# Nanobody variants at the surface of a fimbrial subunit

An arginine, the only charged residue in a patch of mostly small, polar and hydrophobic side chains, marked the site examined here. The target was a fimbrial subunit from Enterobacteriaceae, and the binder was a 123-residue nanobody, with each chain numbered sequentially as shown. All structures and changes in binding were computed rather than measured.

Target sequence: MNRMMLTISTILCIFFTSITRADNLSFHGTLVTPPSCTISNGTTIEVSFGKINPDKIDGVNYLTDVPWDLTCDSSTSSEPFEFKLTYLGIRSSYSTDTIATNINNLGIKLQQNGQIFRPGTFITITQNALPVLKAVPVKRPGKILTEGSFNAWATLQVDYQ

Starting nanobody: DVQLVESGGGLVQPGGSLRLSCAASGRTSSIKVYGWFRQAPGKEREFIGAIVVSNGITYYALSEYGRFTISRDNSKNTLYLQMNSLRPEDTAVYYCAAGSGYYMGYEEDFDYWGQGTLVTVSS

This is the structural model for those sequences.
């Protein structure tokens, strides 16, 4: 019994000659101080559609520029920083695409570079490539709008990340 | 992993004022927006307003509720609803809510809810 167990143990040791390999990990990065930025110098961006015909509100007519700007202080990096531009406001009851106005069935759609910019979402921007923002009134499909003055309220927020 | 506990509800006379509190605890670092809702008997929950954590900006439903004010104490992680000039129509269960995104205005926009506090406005 002991002689057979000893020979088995010797054979097992010979078979266990595998070479194990390990790889090193390298950690690297760059610490930078991002600039401080302000949207339109902290002032309200006024967007007026003027007098518009309710029957012509179709999500295309009355497209209007949103004249926003981003002003940043100096930074310690020569490379442009990436920011998150977040669009905040109460969405329409019937659509996630628009913010609500005080008039039932009337919402406002924001566009960034011709693409929809939904309330509650963000896009990545750089300080040297600001998106063109435009706004357009949008009617709830199949509904009739009442006459009257309308308004909506929203916020653009910029964060470094 | 986020806990919300409302307090400060009760019986109040018409024209009176009441301040509701909502204590937030747990993994609150991911929360972007806090909100207040109410639910009157036999009705759906109604959005009152919200506050964005990062900038403190408040948003209110476009109904005529200029009587309500939302605020937050960052040091205590506590949300407030100040209600003035109360009317019998304000009788409801009031809920606080928290969302990890920037959506607001509707129940589906919020991930965490308190149990609610009852406000009764009657003479």
């Amino acid at each position: 019994m002991n002689r057979m167990m000893l020979t088995i143990s010797t054979i097992l040791c010979i078979f266990f000659t595998s070479i194990t390999r390990a790889d090193n990990l390298s950690f690297h990065g760059t610490l930078v101080t991002p600039p401080s930025c302000t949207i339109s110098n902290g002032t309200t961006i006024e967007v007026s559609f003027g007098k518009i015909n309710p029957d012509k509100i179709d999500g295309v007519n009355y497209l209007t520029d949103v004249p926003w700007d981003l002003t940043c202080d100096s930074s310690t990096s020569s490379e442009p920083f990436e920011f998150k531009l977040t669009y905040l406001g109460i969405r329409s009851s019937y659509s996630t695409d628009t913010i609500a106005t005080n008039i039932n069935n009337l919402g406002i759609k924001l566009q960034q570079n011709g693409q929809i910019f939904r309330p509650g979402t963000f896009i990545t921007i750089t300080q040297n490539a600001l998106p063109v923002l435009k706004a357009v009134p949008v009617k709830r499909p199949g509904k009739i709008l009442t006459e009257g003055s309308f308004n909506a309220w929203a916020t653009l927020q910029v964060d470094y990340q | 992993d986020v806990q919300l506990v409302e307090s400060g509800g009760g019986l109040v006379q018409p024209g009176g004022s009441l301040r509701l509190s909502c204590a937030a605890s747990g993994r609150t670092s991911s929360i972007k927006v806090y909100g207040w809702f109410r639910q009157a008997p036999g009705k759906e929950r109604e959005f009152i307003g919200a506050i964005v954590v990062s900038n403190g900006i408040t948003y209110y439903a476009l109904s005529e509720y200029g009587r309500f004010t939302i605020s937050r104490d960052n040091s205590k992680n506590t949300l407030y609803l100040q209600m003035n000039s109360l009317r019998p129509e304000d009788t409801a269960v009031y809920y606080c809510a928290a969302g990890s995104g920037y959506y607001m205005g509707y129940e589906e926009d919020f991930d965490y809810w308190g149990q609610g506090t009852l406000v009764t406005v009657s003479s």

In the starting model, target Arg91 formed salt bridges with Glu108 and Asp109 of the binder's CDR3 loop. Binder Phe47, Val52, Tyr59, Tyr102 and Met104 covered the target stretch from Leu88 to Ile90, while Ser54 and Asn55 of CDR2 hydrogen-bonded to target Gln157. Each design was made from, and compared with, the best sequence up to that point, termed the parent sequence.

## 1. Tyr59Trp and Tyr103Glu

Together, Tyr59Trp and Tyr103Glu seemed to hurt predicted binding severely. In CDR2, Tyr59 had rested on target Leu88, Gly89 and Ile90 and hydrogen-bonded to Thr155, while Tyr103 in CDR3 had lain against target Gly120 and Thr121. The variant could not be placed reliably on the target. Either the bulkier indole or the exchange of a ring for a charge could have been responsible.

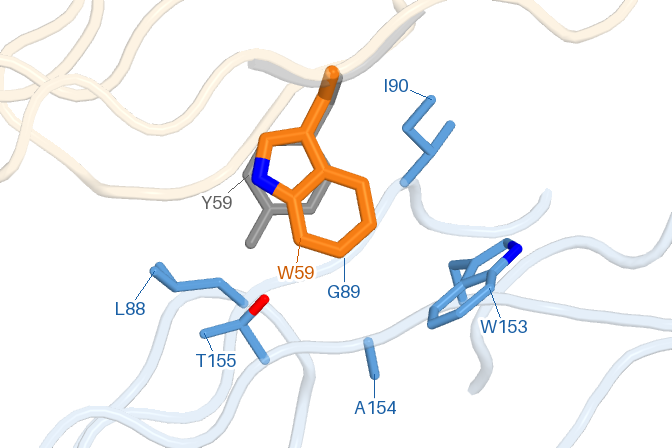
Tyr59Trp, with the old side chain in gray, the new one in orange and target residues, including Leu88, Ile90 and Thr155, in blue. Only one of the repeated predictions is pictured each time, with dashes for its possible hydrogen bonds; the discussion ignores those that don't recur across predictions.

## 2. Tyr59Leu and Met104Gln

For modelled binding, the pairing of Tyr59Leu with Met104Gln was very harmful. Binder Tyr59 and Met104 had both covered target Gly89 and Ile90, and no dependable complex emerged without them. Losing the ring and making the CDR3 side chain polar may have weakened this hydrophobic cover, although the design did not separate the two effects.

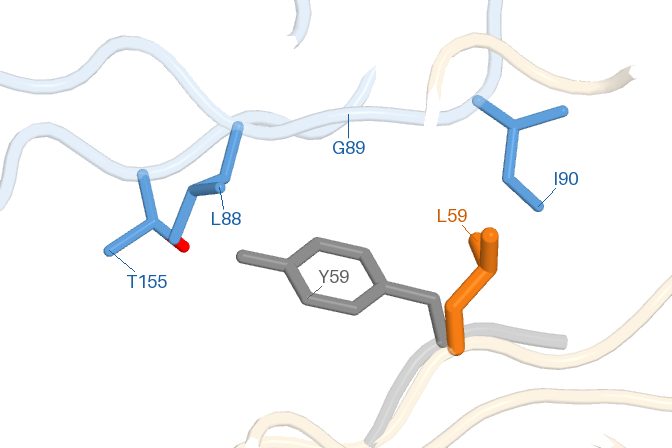
Tyr59Leu, overlaid on the parent's pose beside target Leu88, Gly89, Ile90 and Thr155.

## 3. Tyr59Asp

For Tyr59Asp alone, the computed verdict was strongly unfavorable. The tyrosine's contacts with target Leu88, Gly89, Ile90 and Thr155 gave way to an uncertain binding mode. Aspartate is short and costly to remove from water, which probably made it a poor partner for this largely nonpolar surface.

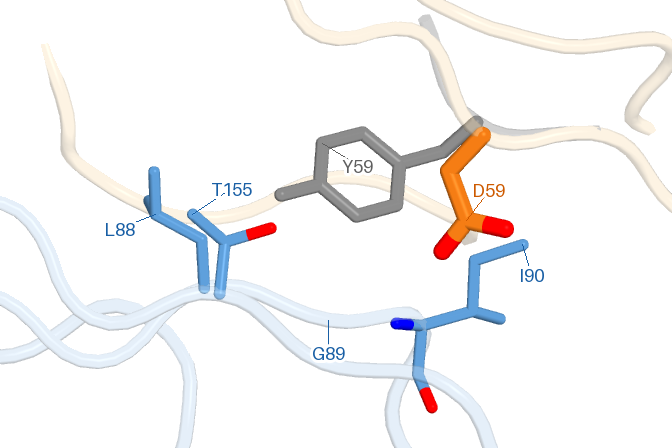
Tyr59Asp, superimposed on the parent's pose with target Leu88, Gly89, Ile90 and Thr155.

## 4. Ser54Gln and Tyr102Phe

The binder bearing Ser54Gln and Tyr102Phe was predicted to engage the target less tightly than the parent sequence did. Ser54 in CDR2 had hydrogen-bonded to target Gln157, and Tyr102 in CDR3 had contacted target Thr86, Leu88 and Gly120. The variant's placement was unresolved. A longer side chain at position 54 or the missing hydroxyl at 102 might have disturbed the polar contacts there.

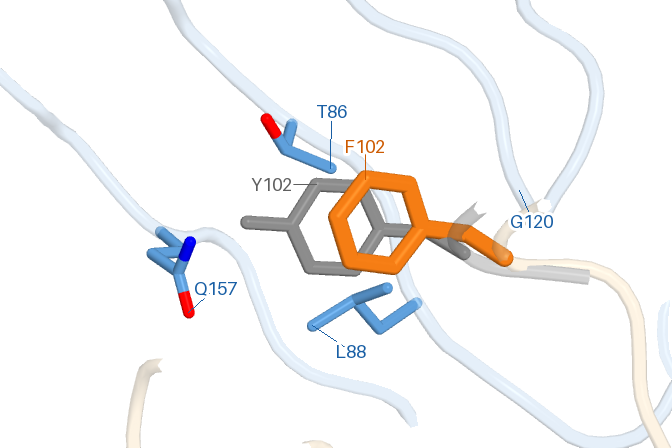
Tyr102Phe with target Thr86, Leu88, Gly120 and Gln157.

## 5. Gly105Ala

The Gly105Ala variant was expected to show much weaker binding than the parent sequence. This CDR3 glycine had only grazed target Ile90, yet adding a methyl group left no well-defined complex. So slight a contact did not explain the loss. The loop may have needed a backbone conformation favored by glycine, or lacked room for a side chain.

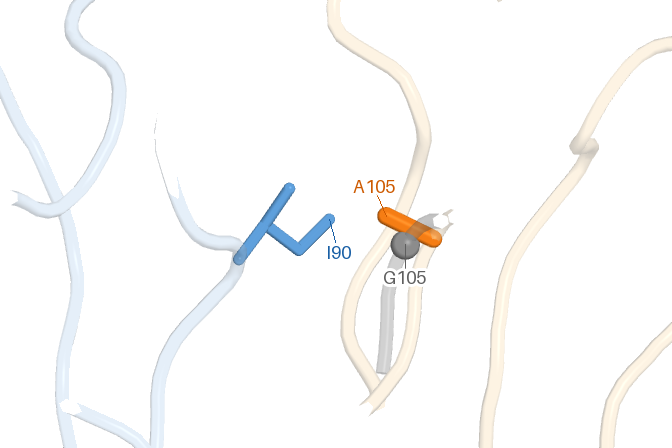
Gly105Ala beside target Ile90.

## 6. Tyr59Glu

Tyr59Glu appeared to hurt binding in the model. No reliable arrangement replaced the tyrosine's packing against target Leu88, Gly89 and Ile90 or its hydrogen bond to Thr155. A carboxylate again seemed unsuited to this patch. The penalty was milder than with aspartate, perhaps because glutamate offers an extra methylene and more freedom to turn its charge toward water.

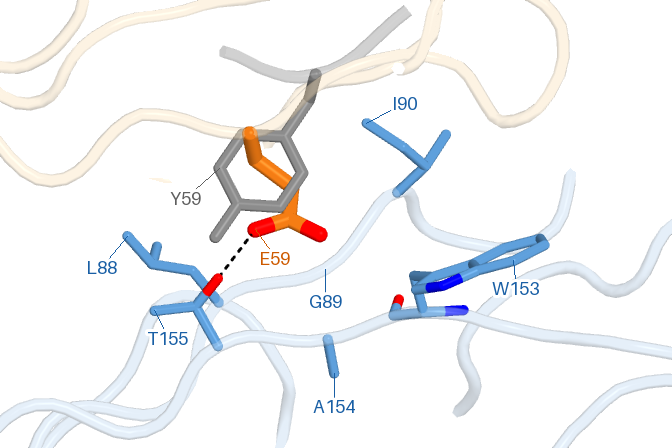
Tyr59Glu among target residues including Leu88, Ile90, Trp153 and Thr155.

## 7. Asp111Gln

For predicted binding, Asp111Gln was inconsequential. Neither side chain at this CDR3 position made a persistent contact with the target, which probably explained why the charge was dispensable. The edit was not carried forward.

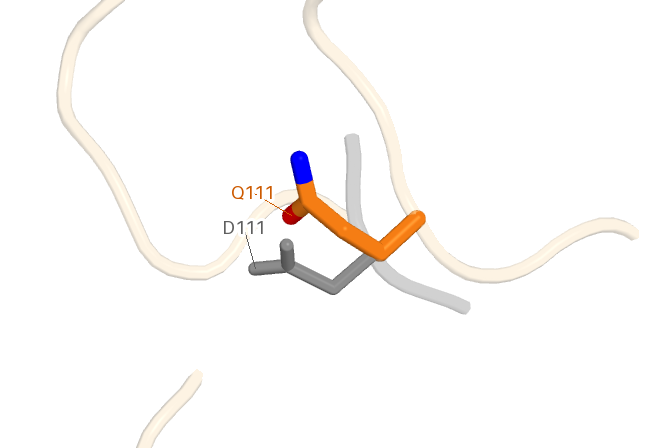
Asp111Gln, with no target residue near enough to be drawn.

## 8. Tyr59Trp and Asp109Arg

The computed verdict on Tyr59Trp combined with Asp109Arg was strongly unfavorable. Binder Tyr59 had covered the patch around target Ile90, and binder Asp109 had paired with target Arg91. The variant found no trustworthy orientation. Charge reversal could have turned attraction into repulsion, but the tryptophan, also present in design 1, could have contributed as well.

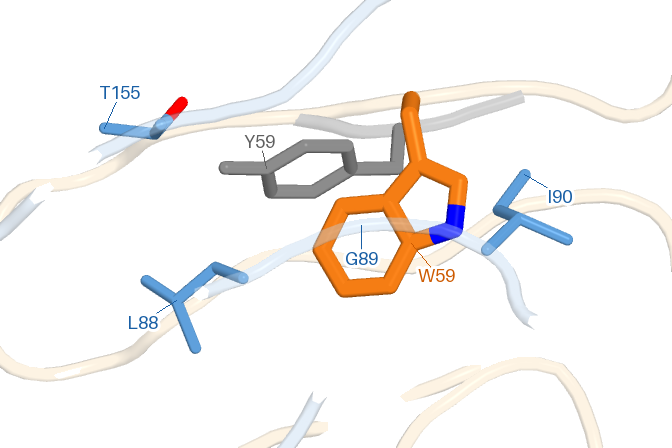
Tyr59Trp, laid over the parent's pose near target Leu88, Gly89, Ile90 and Thr155.

## 9. Glu108Ser

With Glu108Ser, the binder was predicted to engage the target far more tightly than the parent sequence did. Glu108 in CDR3 had formed a salt bridge with target Arg91, whereas the serine made no lasting target contact. Elsewhere in the loop, binder Tyr103 now lay against Arg91, and binder Met104 formed a backbone-to-backbone hydrogen bond with it. Binder Tyr106 gained contact with target Thr96 while losing its hydrogen bond to the backbone of Ser93.

Removing the glutamate may have let CDR3 settle more closely around the arginine, with binder Asp109 still supplying a countercharge. A salt bridge can thus be worth less than the contacts that form in its absence. This design became the parent sequence.

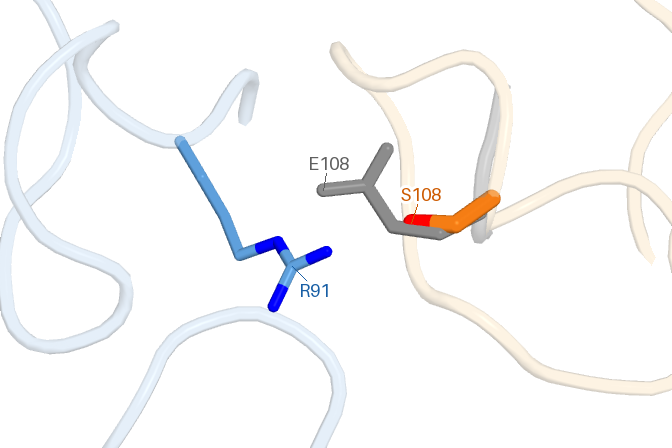
Glu108Ser with target Arg91.

## 10. Tyr59Phe

The Tyr59Phe variant was expected to bind more strongly than the new parent sequence. In that parent, binder Tyr59 touched target Leu88, Gly89, Ile90 and Trp153 and hydrogen-bonded to Thr155. Phenylalanine gave up the hydrogen bond, kept the packing and also reached target Ala154. The ring therefore seemed to be the useful part, and it may have seated better without a hydroxyl to accommodate. The edit was carried forward alongside Glu108Ser.

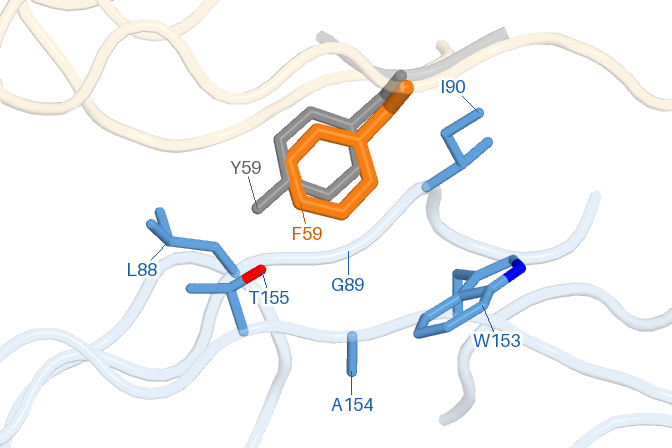
Tyr59Phe with target Leu88, Gly89, Ile90, Trp153, Ala154 and Thr155.

## 11. Phe59Tyr and Tyr103Phe

Phe59Tyr together with Tyr103Phe seemed to hurt modelled binding greatly. Binder Phe59 had spanned the patch from target Leu88 to Ala154, and binder Tyr103 had contacted target Arg91, Gly120 and Thr121. The variant's contacts could not be assigned with confidence. Reversing the preceding edit probably accounted for some of the loss. Its size suggested a role for the Tyr103 hydroxyl too, although Tyr103Phe was never tested alone.

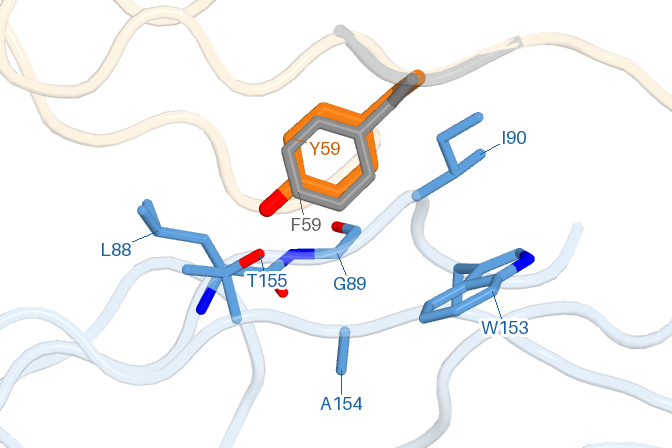
Phe59Tyr, overlaid on the parent's pose among target residues including Leu88, Ile90, Trp153 and Thr155.

## 12. Tyr106Arg

For computed binding, Tyr106Arg made little difference. Tyr106 in CDR3 had lain along target Arg91, Ser92, Ser93 and Thr96 and hydrogen-bonded to the Ser92 backbone. The replacement instead brought a positive charge close to target Arg91. These changes looked costly and did not explain the neutral result. The parent sequence kept its tyrosine.

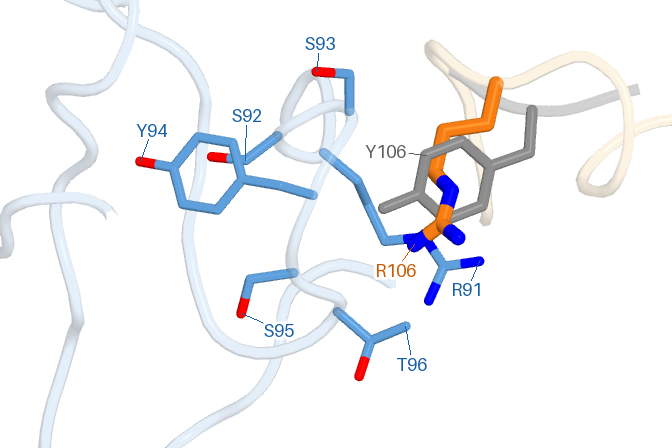
Tyr106Arg beside the target segment from Arg91 to Thr96.

## 13. Asp109Leu

For Asp109Leu, the predicted verdict was strongly unfavorable. With serine at binder position 108, Asp109 had been the remaining acidic partner of target Arg91. Leucine, similarly branched but nonpolar, could not form that salt bridge, and no convincing complex was obtained. The arginine apparently still needed a countercharge at this position.

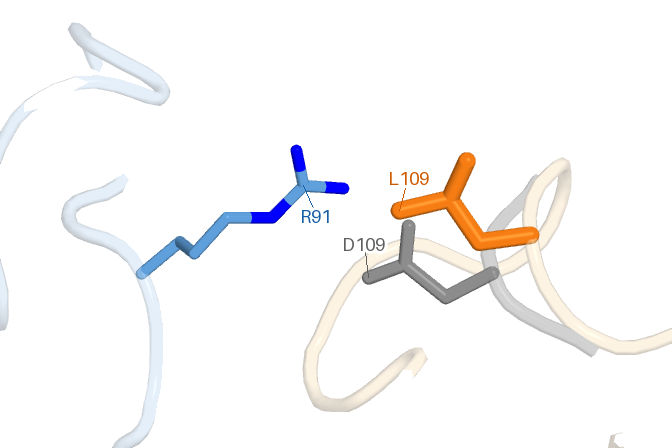
Asp109Leu, superimposed on the parent's pose next to target Arg91.

## 14. Phe59Leu

The binder bearing Phe59Leu engaged the target less tightly in the model than the parent sequence did. Leucine preserved the contacts with target Leu88, Gly89 and Ile90 but lost those with Trp153 and Ala154. Hydrophobic character seemed enough to hold the binder in place, while covering the whole patch probably required the longer reach of the ring.

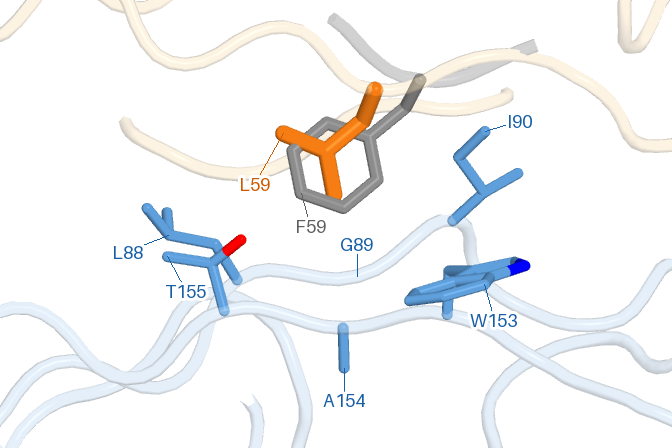
Phe59Leu with target residues including Leu88, Ile90, Trp153 and Ala154.

## 15. Tyr102Arg

The Tyr102Arg variant was expected to show far weaker binding than the parent sequence. Binder Tyr102 had rested on target Thr86, Leu88 and Gly120 and, in this parent, hydrogen-bonded to Gln157. With arginine, the binding geometry became uncertain. A flexible, charged side chain was presumably a poor substitute for a flat ring on this uncharged surface.

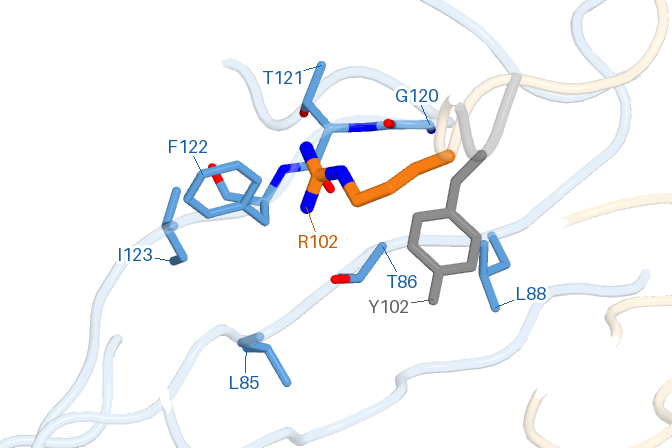
Tyr102Arg, laid over the parent's pose near target residues including Thr86, Leu88, Gly120 and Thr121.

## 16. Thr58Pro and Gly101Asn

Thr58Pro and Gly101Asn together seemed to help predicted binding. Neither position, in CDR2 and CDR3 respectively, touched the target consistently before or after, so contacts did not explain the gain. Each directly preceded an interface ring of the binder, Phe59 or Tyr102, and a less flexible backbone might have helped position those rings. Neither edit could be credited alone, and both were kept.

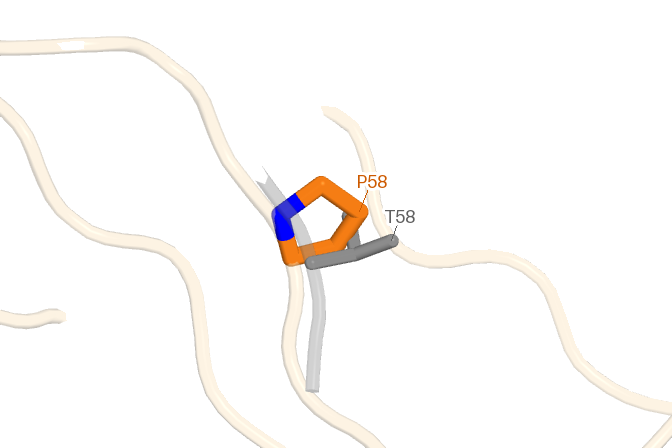
Thr58Pro, with no target residue close enough to be shown.

## The best design and the preferences of the site

Design 16 ranked highest, with predicted binding far better than that of the starting nanobody and a confidently modelled interface. It carried Thr58Pro, Tyr59Phe, Gly101Asn and Glu108Ser.

Final nanobody: DVQLVESGGGLVQPGGSLRLSCAASGRTSSIKVYGWFRQAPGKEREFIGAIVVSNGIPFYALSEYGRFTISRDNSKNTLYLQMNSLRPEDTAVYYCAAGSNYYMGYESDFDYWGQGTLVTVSS

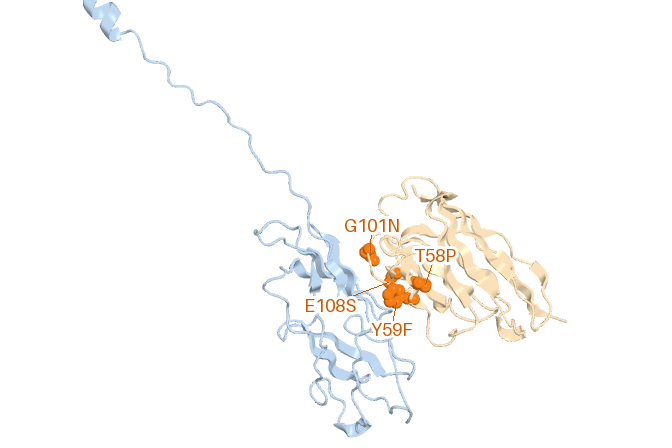
The whole final complex, with the target in pale blue, the binder in pale orange and the side chains that differ from the start as orange spheres.

The predictions favored aromatic cover over the surface around target Leu88 and Ile90. At binder position 59, phenylalanine did best, extending to target Ala154 and Thr155 in the final model. Tyrosine and leucine ranked below it, acids were harmful, and tryptophan appeared only in losing pairs. Position 102 favored tyrosine over arginine. Binder Phe47, Val52, Ile57 and Leu62 supplied further packing and Ser54 and Asn55 hydrogen-bonded to target Gln157, although none of these was varied alone.

Around target Arg91, the predictions favored aspartate at binder position 109 and a small, neutral serine at 108, with Tyr103 against the arginine and the Met104 backbone bonded to it. Positions 106 and 111 tolerated the replacements tried, and Pro58 with Asn101 was favored as a pair. The changes to avoid, according to the model, were placing an acid at 59 or arginine at 102, removing the carboxylate at 109 and enlarging Gly105.